Shaping a nanobody against a bacterial methyltransferase domain

Our target is a bacterial protein containing the DNA-binding domain of a methylated-DNA-[protein]-cysteine S-methyltransferase. The site is a surface of helices and loops that mixes charged, aromatic and aliphatic side chains.

The target sequence: MSKTRQKPAERRRSFNARVYEIVRIIPTGKIMTYGAIGRLIPPPRGVDGGAYEKVRARWVGYALADCPDDIPWHRVINAAGRVSPRPGYDGMRQRILLEQEGVIFDEHGRVNLQDYLWTPLASWLTRHGLRPARG

Our starting binder, a nanobody of 118 residues: QVQLVETGGGLVQAGGSLRLSCATSGFSVSDAYMGWYRQAPGKERELVASILKNGTAIYADSVKGRFTISRDNAKNTISLEMNSLKPDDTAVYYCNISRSPRSASDNWGQGTQVTVSS

The two are predicted to dock like this:
């Protein structure tokens, strides 16, 4: 029995659409990490689960690097609480946007994640075919 | 290839106004993320104002309410209107245009000097 496999470009579009679906609903003044978003998205068809776990957070980053204008990409940061590893370049737009929403950065450019982390409701995740949040 | 030419700088007294302009070629301003940056001697370059592709403008706290960024799709230019200028605004001002919402491009022009005297 032959099963149709998704092409790499089609897999990328499908994964990115899931990222945008999740990010679009992050409330003003709240954040998610790349890893948290990646954990919610099932592996694309044809992708080994163990390999996927190693790359999914980076794939979320790729999806947001050149995303549609209506996606609040600025609400997604890394697990260290930073917008960019090089302050003054990649993170300047993002930091300004977050500060306008009331997110506070310390003198080291870190956000206290406990104050701002958000996760979609379990019922929303189920309706959208996404995986449950685990913490 | 993208080319950026900043103009409109000069010497002005505190409280004065200037309008900077950035002529762009090789890239449509309507399809880009745009920003004005500035760099004072001995300091790192900082974002002053930015326009997203949808026209939304954002500003650094230090210039909010005094500066206005705009674009003109027909002329393929972006502008920075600077009012109530302060000596602390003294810097070389650069425009930048990028396909990425999260970063400036590697293409920088020569900039235009703004000097605000007290």
């Amino acid at each position: 029995m032959s099963k149709t496999r998704q092409k790499p470009a089609e897999r990328r579009r499908s994964f990115n659409a899931r990222v945008y679906e999740i990010v679009r609903i992050i409330p003003t003044g709240k954040i998610m990490t790349y890893g948290a978003i990646g954990r919610l998205i099932p592996p694309p068809r044809g992708v080994d689960g163990g390999a996927y776990e190693k790359v999914r957070a980076r794939w979320v980053g790729y999806a947001l690097a050149d995303c549609p204008d209506d996606i609040p990409w600025h609400r997604v940061i890394n697990a260290a609480g930073r917008v960019s590893p090089r302050p003054g370049y990649d993170g300047m737009r993002q930091r300004i946007l977050l500060e306008q929403e009331g997110v506070i950065f310390d003198e080291h450019g870190r956000v206290n994640l406990q104050d701002y982390l958000w996760t979609p409701l379990a019922s929303w995740l189920t309706r959208h075919g996404l995986r449950p949040a685990r913490g | 290839q993208v080319q950026l030419v900043e103009t409109g700088g000069g010497l002005v007294q505190a409280g004065g106004s200037l309008r900077l302009s950035c002529a762009t070629s090789g890239f449509s301003v309507s399809d880009a993320y745009m920003g004005w940056y500035r760099q004072a001697p001995g300091k790192e370059r900082e974002l002053v104002a930015s326009i997203l592709k949808n026209g939304t403008a954002i500003y650094a706290d230090s210039v909010k309410g005094r500066f206005t960024i705009s674009r003109d799709n027909a002329k393929n230019t972006i502008s920075l209107e600077m009012n109530s200028l302060k000596p602390d605004d003294t810097a070389v001002y650069y425009c930048n245009i990028s396909r990425s919402p999260r970063s400036a491009s590697d293409n920088w022009g020569q900039g235009t000097q703004v000097t605000v005297s007290s």

Numbering runs sequentially along each chain, with no antibody scheme. All the structures and binding effects we discuss are computed, and none is measured. Swaps are always in the binder, and each trial is compared with the baseline, the best design so far. We begin without a reliable model of how the starting nanobody sits on the target.

Trial 1. We start in CDR2 with K53H+I58F, where neither old residue has contacts we can assign. The pair is predicted to be deleterious. The binder's placement remains uncertain, so we have no structural explanation, and we keep the starting sequence.

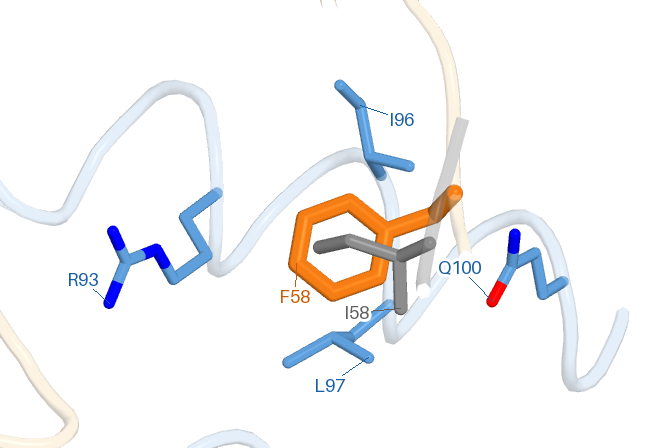
The I58F swap beside target Arg93, Ile96, Leu97 and Gln100, with the old side chain gray, the new one orange and target residues blue. Here and below, any dashes link polar atoms that lie close in one sampled model; only those that persist from model to model count as bonds in the text.

Trial 2. S100A removes a hydroxyl from CDR3, again at a position with no known partners. The swap is predicted to be neutral. There is still no dependable model of the complex, and the baseline stands.

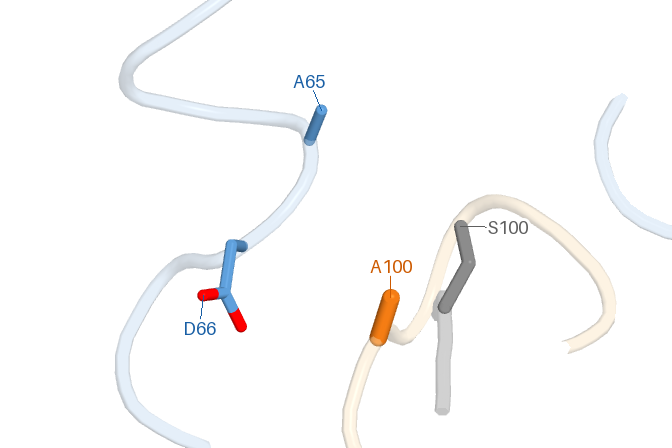
The S100A swap with target Ala65 and Asp66.

Trial 3. A104V enlarges a CDR3 alanine whose contacts are likewise unknown. This is predicted to be beneficial. The nanobody now takes up a defined position, with its Val104 against target Tyr89. A branched hydrocarbon can cover more of an aromatic ring than a methyl group can, which may help settle the loop. We carry A104V forward.

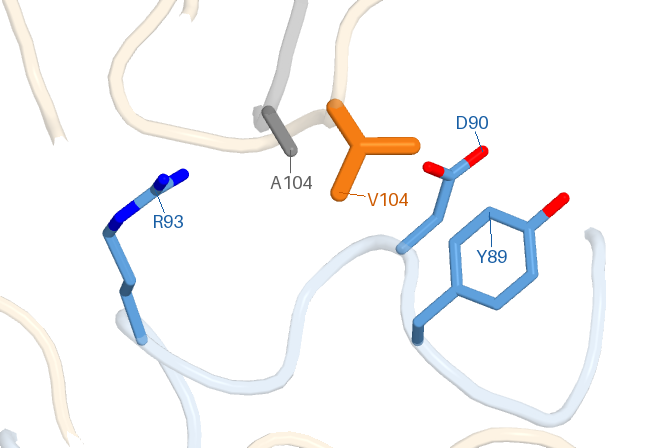
The A104V swap with target Tyr89, Asp90 and Arg93.

Trial 4. Now take L52N+P101L. Leu52, in CDR2, rests on target Leu97, while Pro101, in CDR3, lies against target Trp73 and hydrogen-bonds through its backbone to target Arg93. The result is a large predicted loss. The binder no longer has a reliable placement. We have given up both a hydrophobic contact and a rigid ring, and this trial alone cannot separate their effects. Neither swap stays.

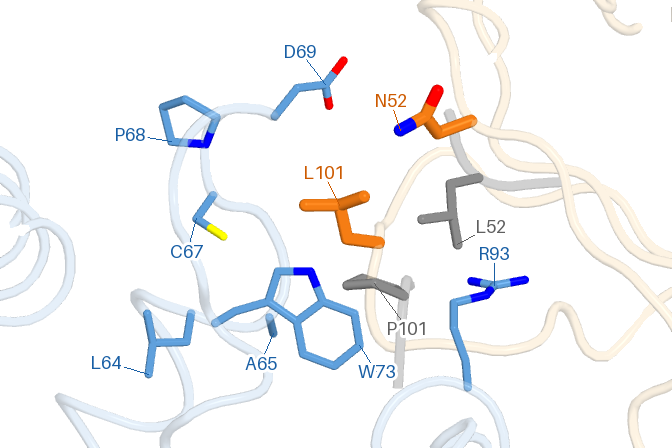
The L52N and P101L swaps with target residues including Asp69, Trp73 and Arg93.

Trial 5. In L52S+Y59F, we change the leucine that meets target Leu97 and a CDR2 tyrosine that just grazes target Ile96. The design ranks lower. Ser52 only brushes target Arg93, and Phe59 brushes target Ile96 and Gln100. CDR3 gains some contacts, but framework residues Tyr37 and Arg45 leave target Tyr89, and Tyr37 loses its hydrogen bond to target Arg93. Lost packing probably outweighs the gains, so the baseline holds.

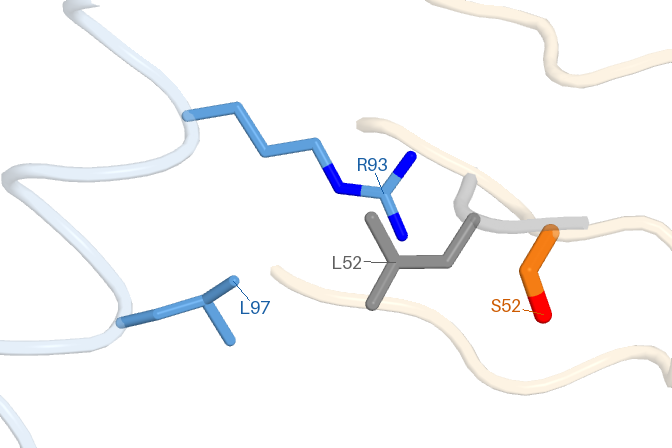
The L52S swap with target Arg93 and Leu97.

Trial 6. Here is P101L by itself, replacing the proline that contacts target Trp73 and Arg93. It is computed to be strongly unfavorable, and we discard it. The defined placement disappears, so this swap alone could account for trial 4. Proline restricts the backbone, and leucine may relax the loop while offering little in return.

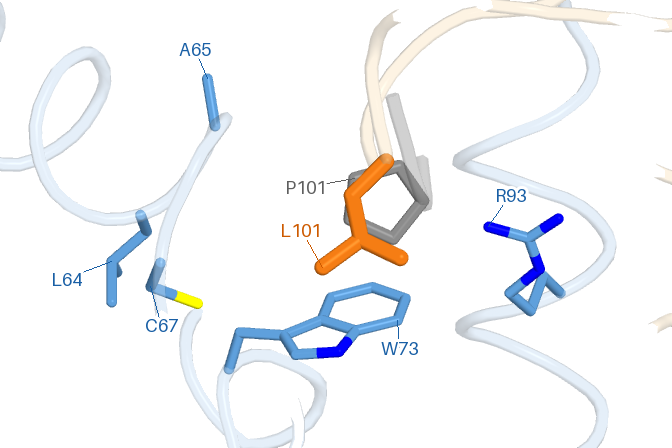
The P101L swap with target Leu64, Ala65, Cys67, Trp73 and Arg93.

Trial 7. L52I+I58T alters CDR2, where Leu52 touches target Leu97 and Ile58 lies across target Arg93 and Ile96. This design ranks far lower and is set aside. Once more, the model cannot place the binder with confidence. Isoleucine branches closer to the backbone than leucine, and threonine is smaller and more polar than isoleucine, so either could disturb the fit against this helix.

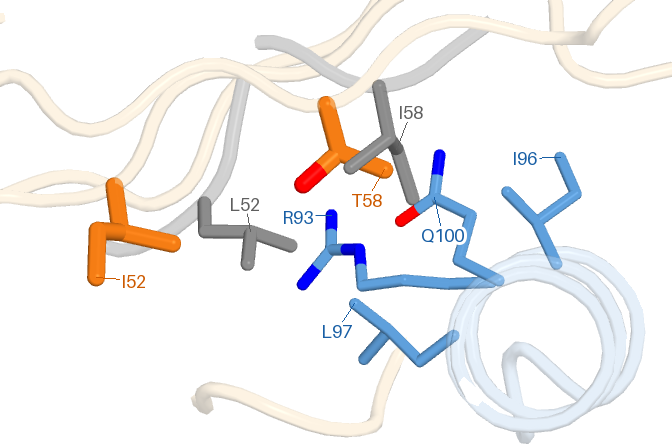
The L52I and I58T swaps with target Arg93, Ile96, Leu97 and Gln100.

Trial 8. With P101Y, an aromatic side chain replaces the proline beside target Trp73 and Arg93. We get a large predicted loss. There is no trustworthy placement from which to read new contacts. As with leucine, a bigger, mostly nonpolar side chain apparently fails to make up for the proline ring, and Pro101 remains in the baseline.

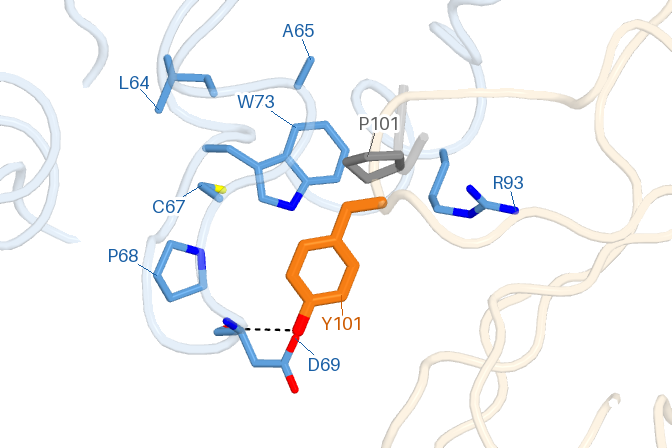
The P101Y swap with target residues including Leu64, Ala65, Trp73 and Arg93.

Trial 9. S50L+I58S makes one CDR2 position more hydrophobic and another more polar. Ser50 touches and hydrogen-bonds to target Arg93, and Ile58 covers target Arg93 and Ile96. The variant is predicted to bind more weakly. Leu50 meets target Arg93 and Leu97, and Ser58 hydrogen-bonds to target Gln100, but the binder shifts, pulling its Leu52 off target Leu97 and its Arg45 off target Tyr89. The original pairing seems to suit this helix better, and we keep it.

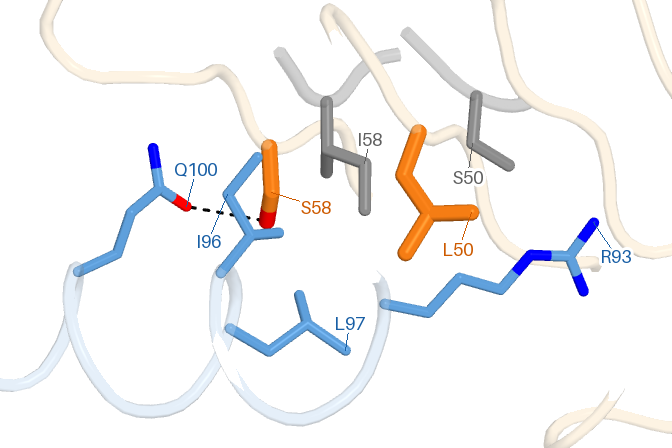
The S50L and I58S swaps with target Arg93, Ile96, Leu97 and Gln100.

Trial 10. R102F changes a CDR3 arginine that leans on target Trp73 and makes a backbone-to-backbone hydrogen bond with target Gly91. The swap is computed to be favorable. Phe102 keeps both interactions and also reaches target Leu64, Ala65 and Gln94, while binder Asn54 comes against target Asp69. A flat, uncharged ring probably fills this largely hydrophobic patch better than a flexible, charged chain. Phe102 joins the baseline.

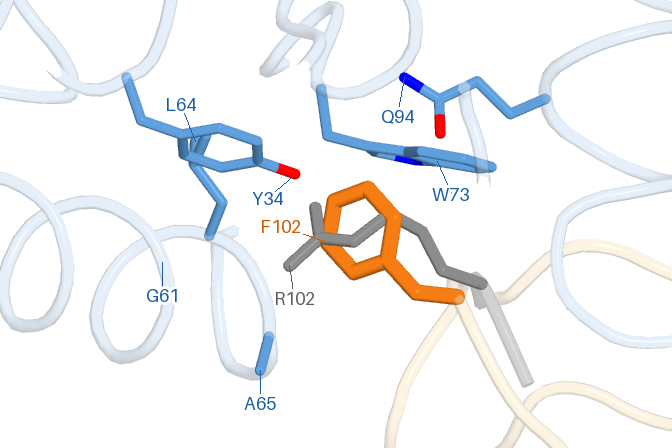
The R102F swap with target residues including Leu64, Ala65, Trp73 and Gln94.

Trial 11. Further along CDR3 we have V104S+S105G. Val104 sits on target Tyr89, and Ser105 has no lasting partner. Together they give a predicted gain. Ser104 hydrogen-bonds to target Asp90 through both side chain and backbone, while Gly105 stays free. Binder Tyr37, Arg45 and Trp108 leave target Tyr89, but Phe102 takes up that ring and adds a backbone bond to target Asp90, and Tyr37 finds target Met92. A hydroxyl suits a carboxylate, and glycine may ease the turn, though we cannot divide the credit. We adopt both.

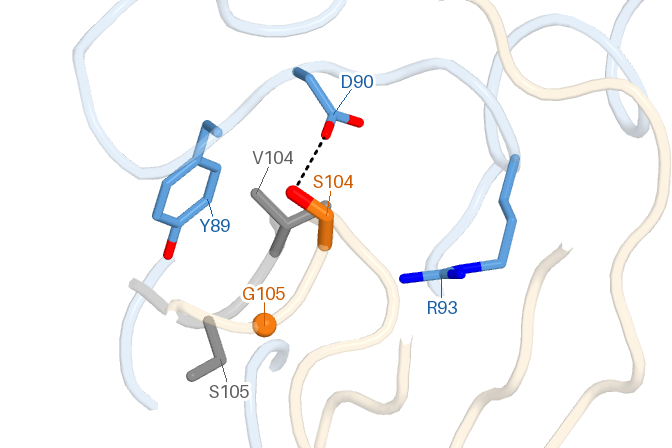
The V104S and S105G swaps with target Tyr89, Asp90 and Arg93.

Trial 12. Consider M34T+P101R. Met34, in CDR1, makes only glancing contact with target Arg93. Pro101 touches target Ala65 and Trp73, with its backbone bonded to target Arg93. This design is predicted to bind more tightly and becomes the baseline. Thr34 remains peripheral. Arg101 lies against target Cys67 and Trp73, hydrogen-bonds to the target backbone at Leu64, Ala65 and Cys67, and forms a salt bridge with target Asp69. Binder Tyr33 and Leu52 also gather on that aspartate, as Leu52 leaves target Leu97. This polar network plausibly repays the loss of proline, although Thr34 may contribute too.

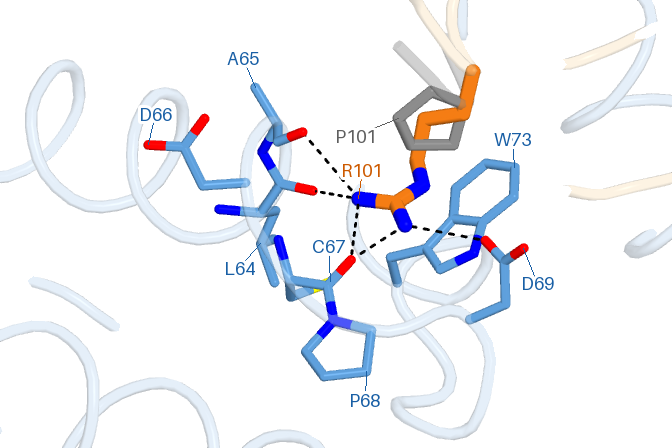
The P101R swap with target residues including Leu64, Ala65, Cys67, Asp69 and Trp73.

Trial 13. R101A+F102N replaces the arginine bridging to target Asp69 and the phenylalanine nestled among target Leu64, Ala65, Trp73 and Tyr89. The pair is predicted to be strongly deleterious, so we drop it. Ala101 still touches target Trp73 and makes backbone bonds, but the salt bridge is gone, and binder Tyr33 and Leu52 let go of target Asp69. Asn102 keeps its backbone bonds yet packs only against target Tyr89. Backbone contacts, it seems, cannot substitute for these side chains.

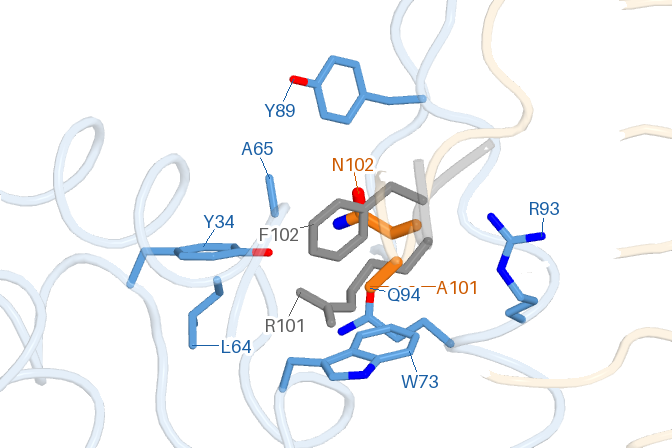
The R101A and F102N swaps with target residues including Leu64, Ala65, Trp73 and Tyr89.

Trial 14. Y33E+N54R introduces charges in CDR1 and CDR2. Tyr33 hydrogen-bonds to target Asp69 and lies against both it and target Arg93. Asn54 also touches that aspartate and bonds to it through the backbone. The design ranks much lower, leaving the baseline unchanged. Glu33 forms a salt bridge with target Arg93 but sits close to the negative charge of target Asp69. Arg54 retains the backbone bond and reaches target Pro68, without forming a salt bridge. Repulsion and the missing tyrosine ring are likely costs, though neither swap is tested alone.

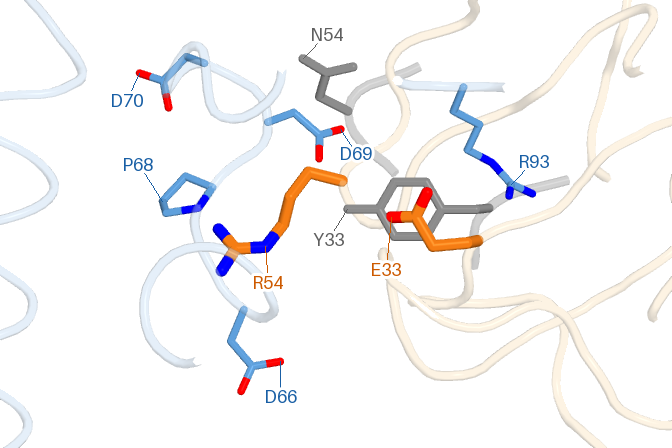
The Y33E and N54R swaps with target residues including Pro68, Asp69 and Arg93.

Trial 15. In T34S+R101Y, we change the threonine that skims target Arg93 and the arginine tied to target Asp69 and the nearby backbone. The combination is computed to be highly unfavorable and is not kept. Ser34 remains marginal. Tyr101 hydrogen-bonds to target Tyr34 and contacts target Leu64, Ala65 and Trp73, but the salt bridge disappears, along with the hold of binder Tyr33 and Leu52 on target Asp69. Aromatic packing appears to be a poor exchange for that network.

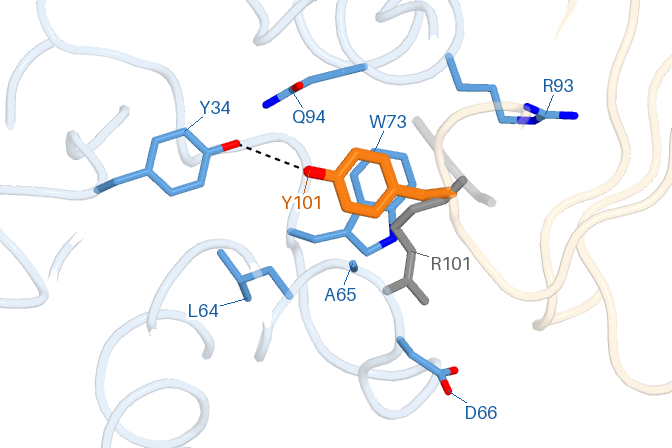
The R101Y swap with target residues including Tyr34, Leu64, Ala65 and Trp73.

Trial 16. R101Q changes only the arginine that links target Asp69, Trp73 and the backbone around Ala65. The outcome is a predicted loss, so Arg101 stays. Gln101 hydrogen-bonds to the backbone of target Leu64 and touches target Ala65 and Trp73, but binder Tyr33 and Leu52 again leave target Asp69. Shorter and uncharged, glutamine cannot make the salt bridge. This single swap suggests that arginine's reach and charge organize the neighboring contacts.

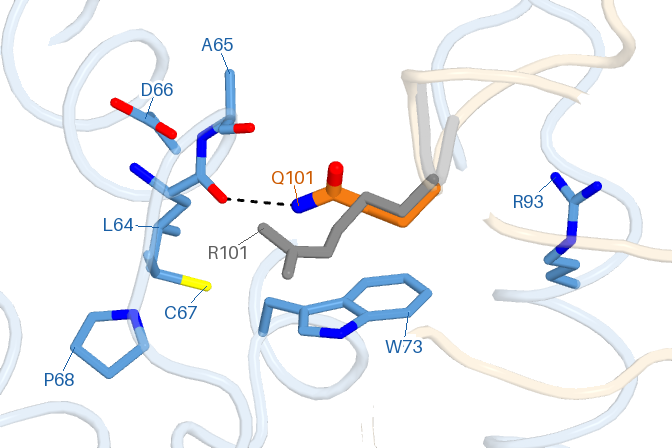
The R101Q swap with target residues including Leu64, Ala65, Cys67 and Trp73.

Our best design is therefore the one from trial 12, which differs from the start by M34T+P101R+R102F+A104S+S105G. It ranks far higher than the starting nanobody, and its interface is predicted with confidence.

The final sequence: QVQLVETGGGLVQAGGSLRLSCATSGFSVSDAYTGWYRQAPGKERELVASILKNGTAIYADSVKGRFTISRDNAKNTISLEMNSLKPDDTAVYYCNISRSRFSSGDNWGQGTQVTVSS

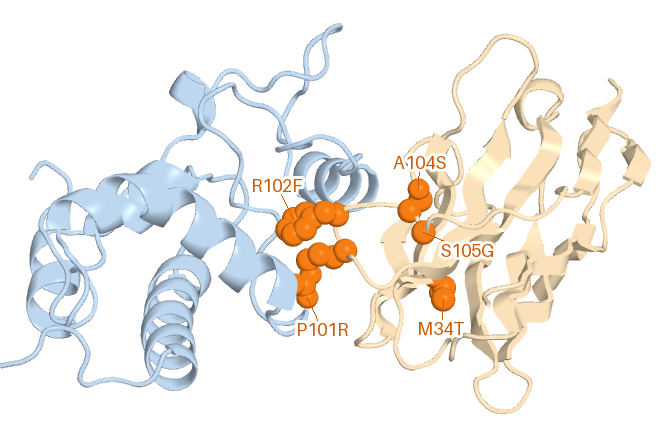
The whole final complex, with the target pale blue, the binder pale orange and side chains that differ from the start as orange spheres.

So what does this target want? The predictions favor a CDR3 with arginine at 101, reaching target Asp69 and the backbone from Leu64 to Cys67, and phenylalanine at 102, filling the patch around target Leu64, Ala65, Trp73 and Tyr89. They also favor a small hydrogen-bonding side chain at 104, facing target Asp90, tested together with glycine at 105.

Around that loop, the models favor keeping binder Tyr33, Leu52 and Asn54 against target Asp69, the small polar Ser50 at target Arg93, and the hydrophobic Ile58 across target Arg93, Ile96 and Leu97. Evidence for these positions comes only from paired swaps. Framework Tyr37 and Leu47, both untested, cover target Met92.

The predictions argue against alanine, leucine, tyrosine or glutamine at binder position 101 and, more tentatively, against a small polar residue at 58 or 102 or a negative charge beside target Asp69.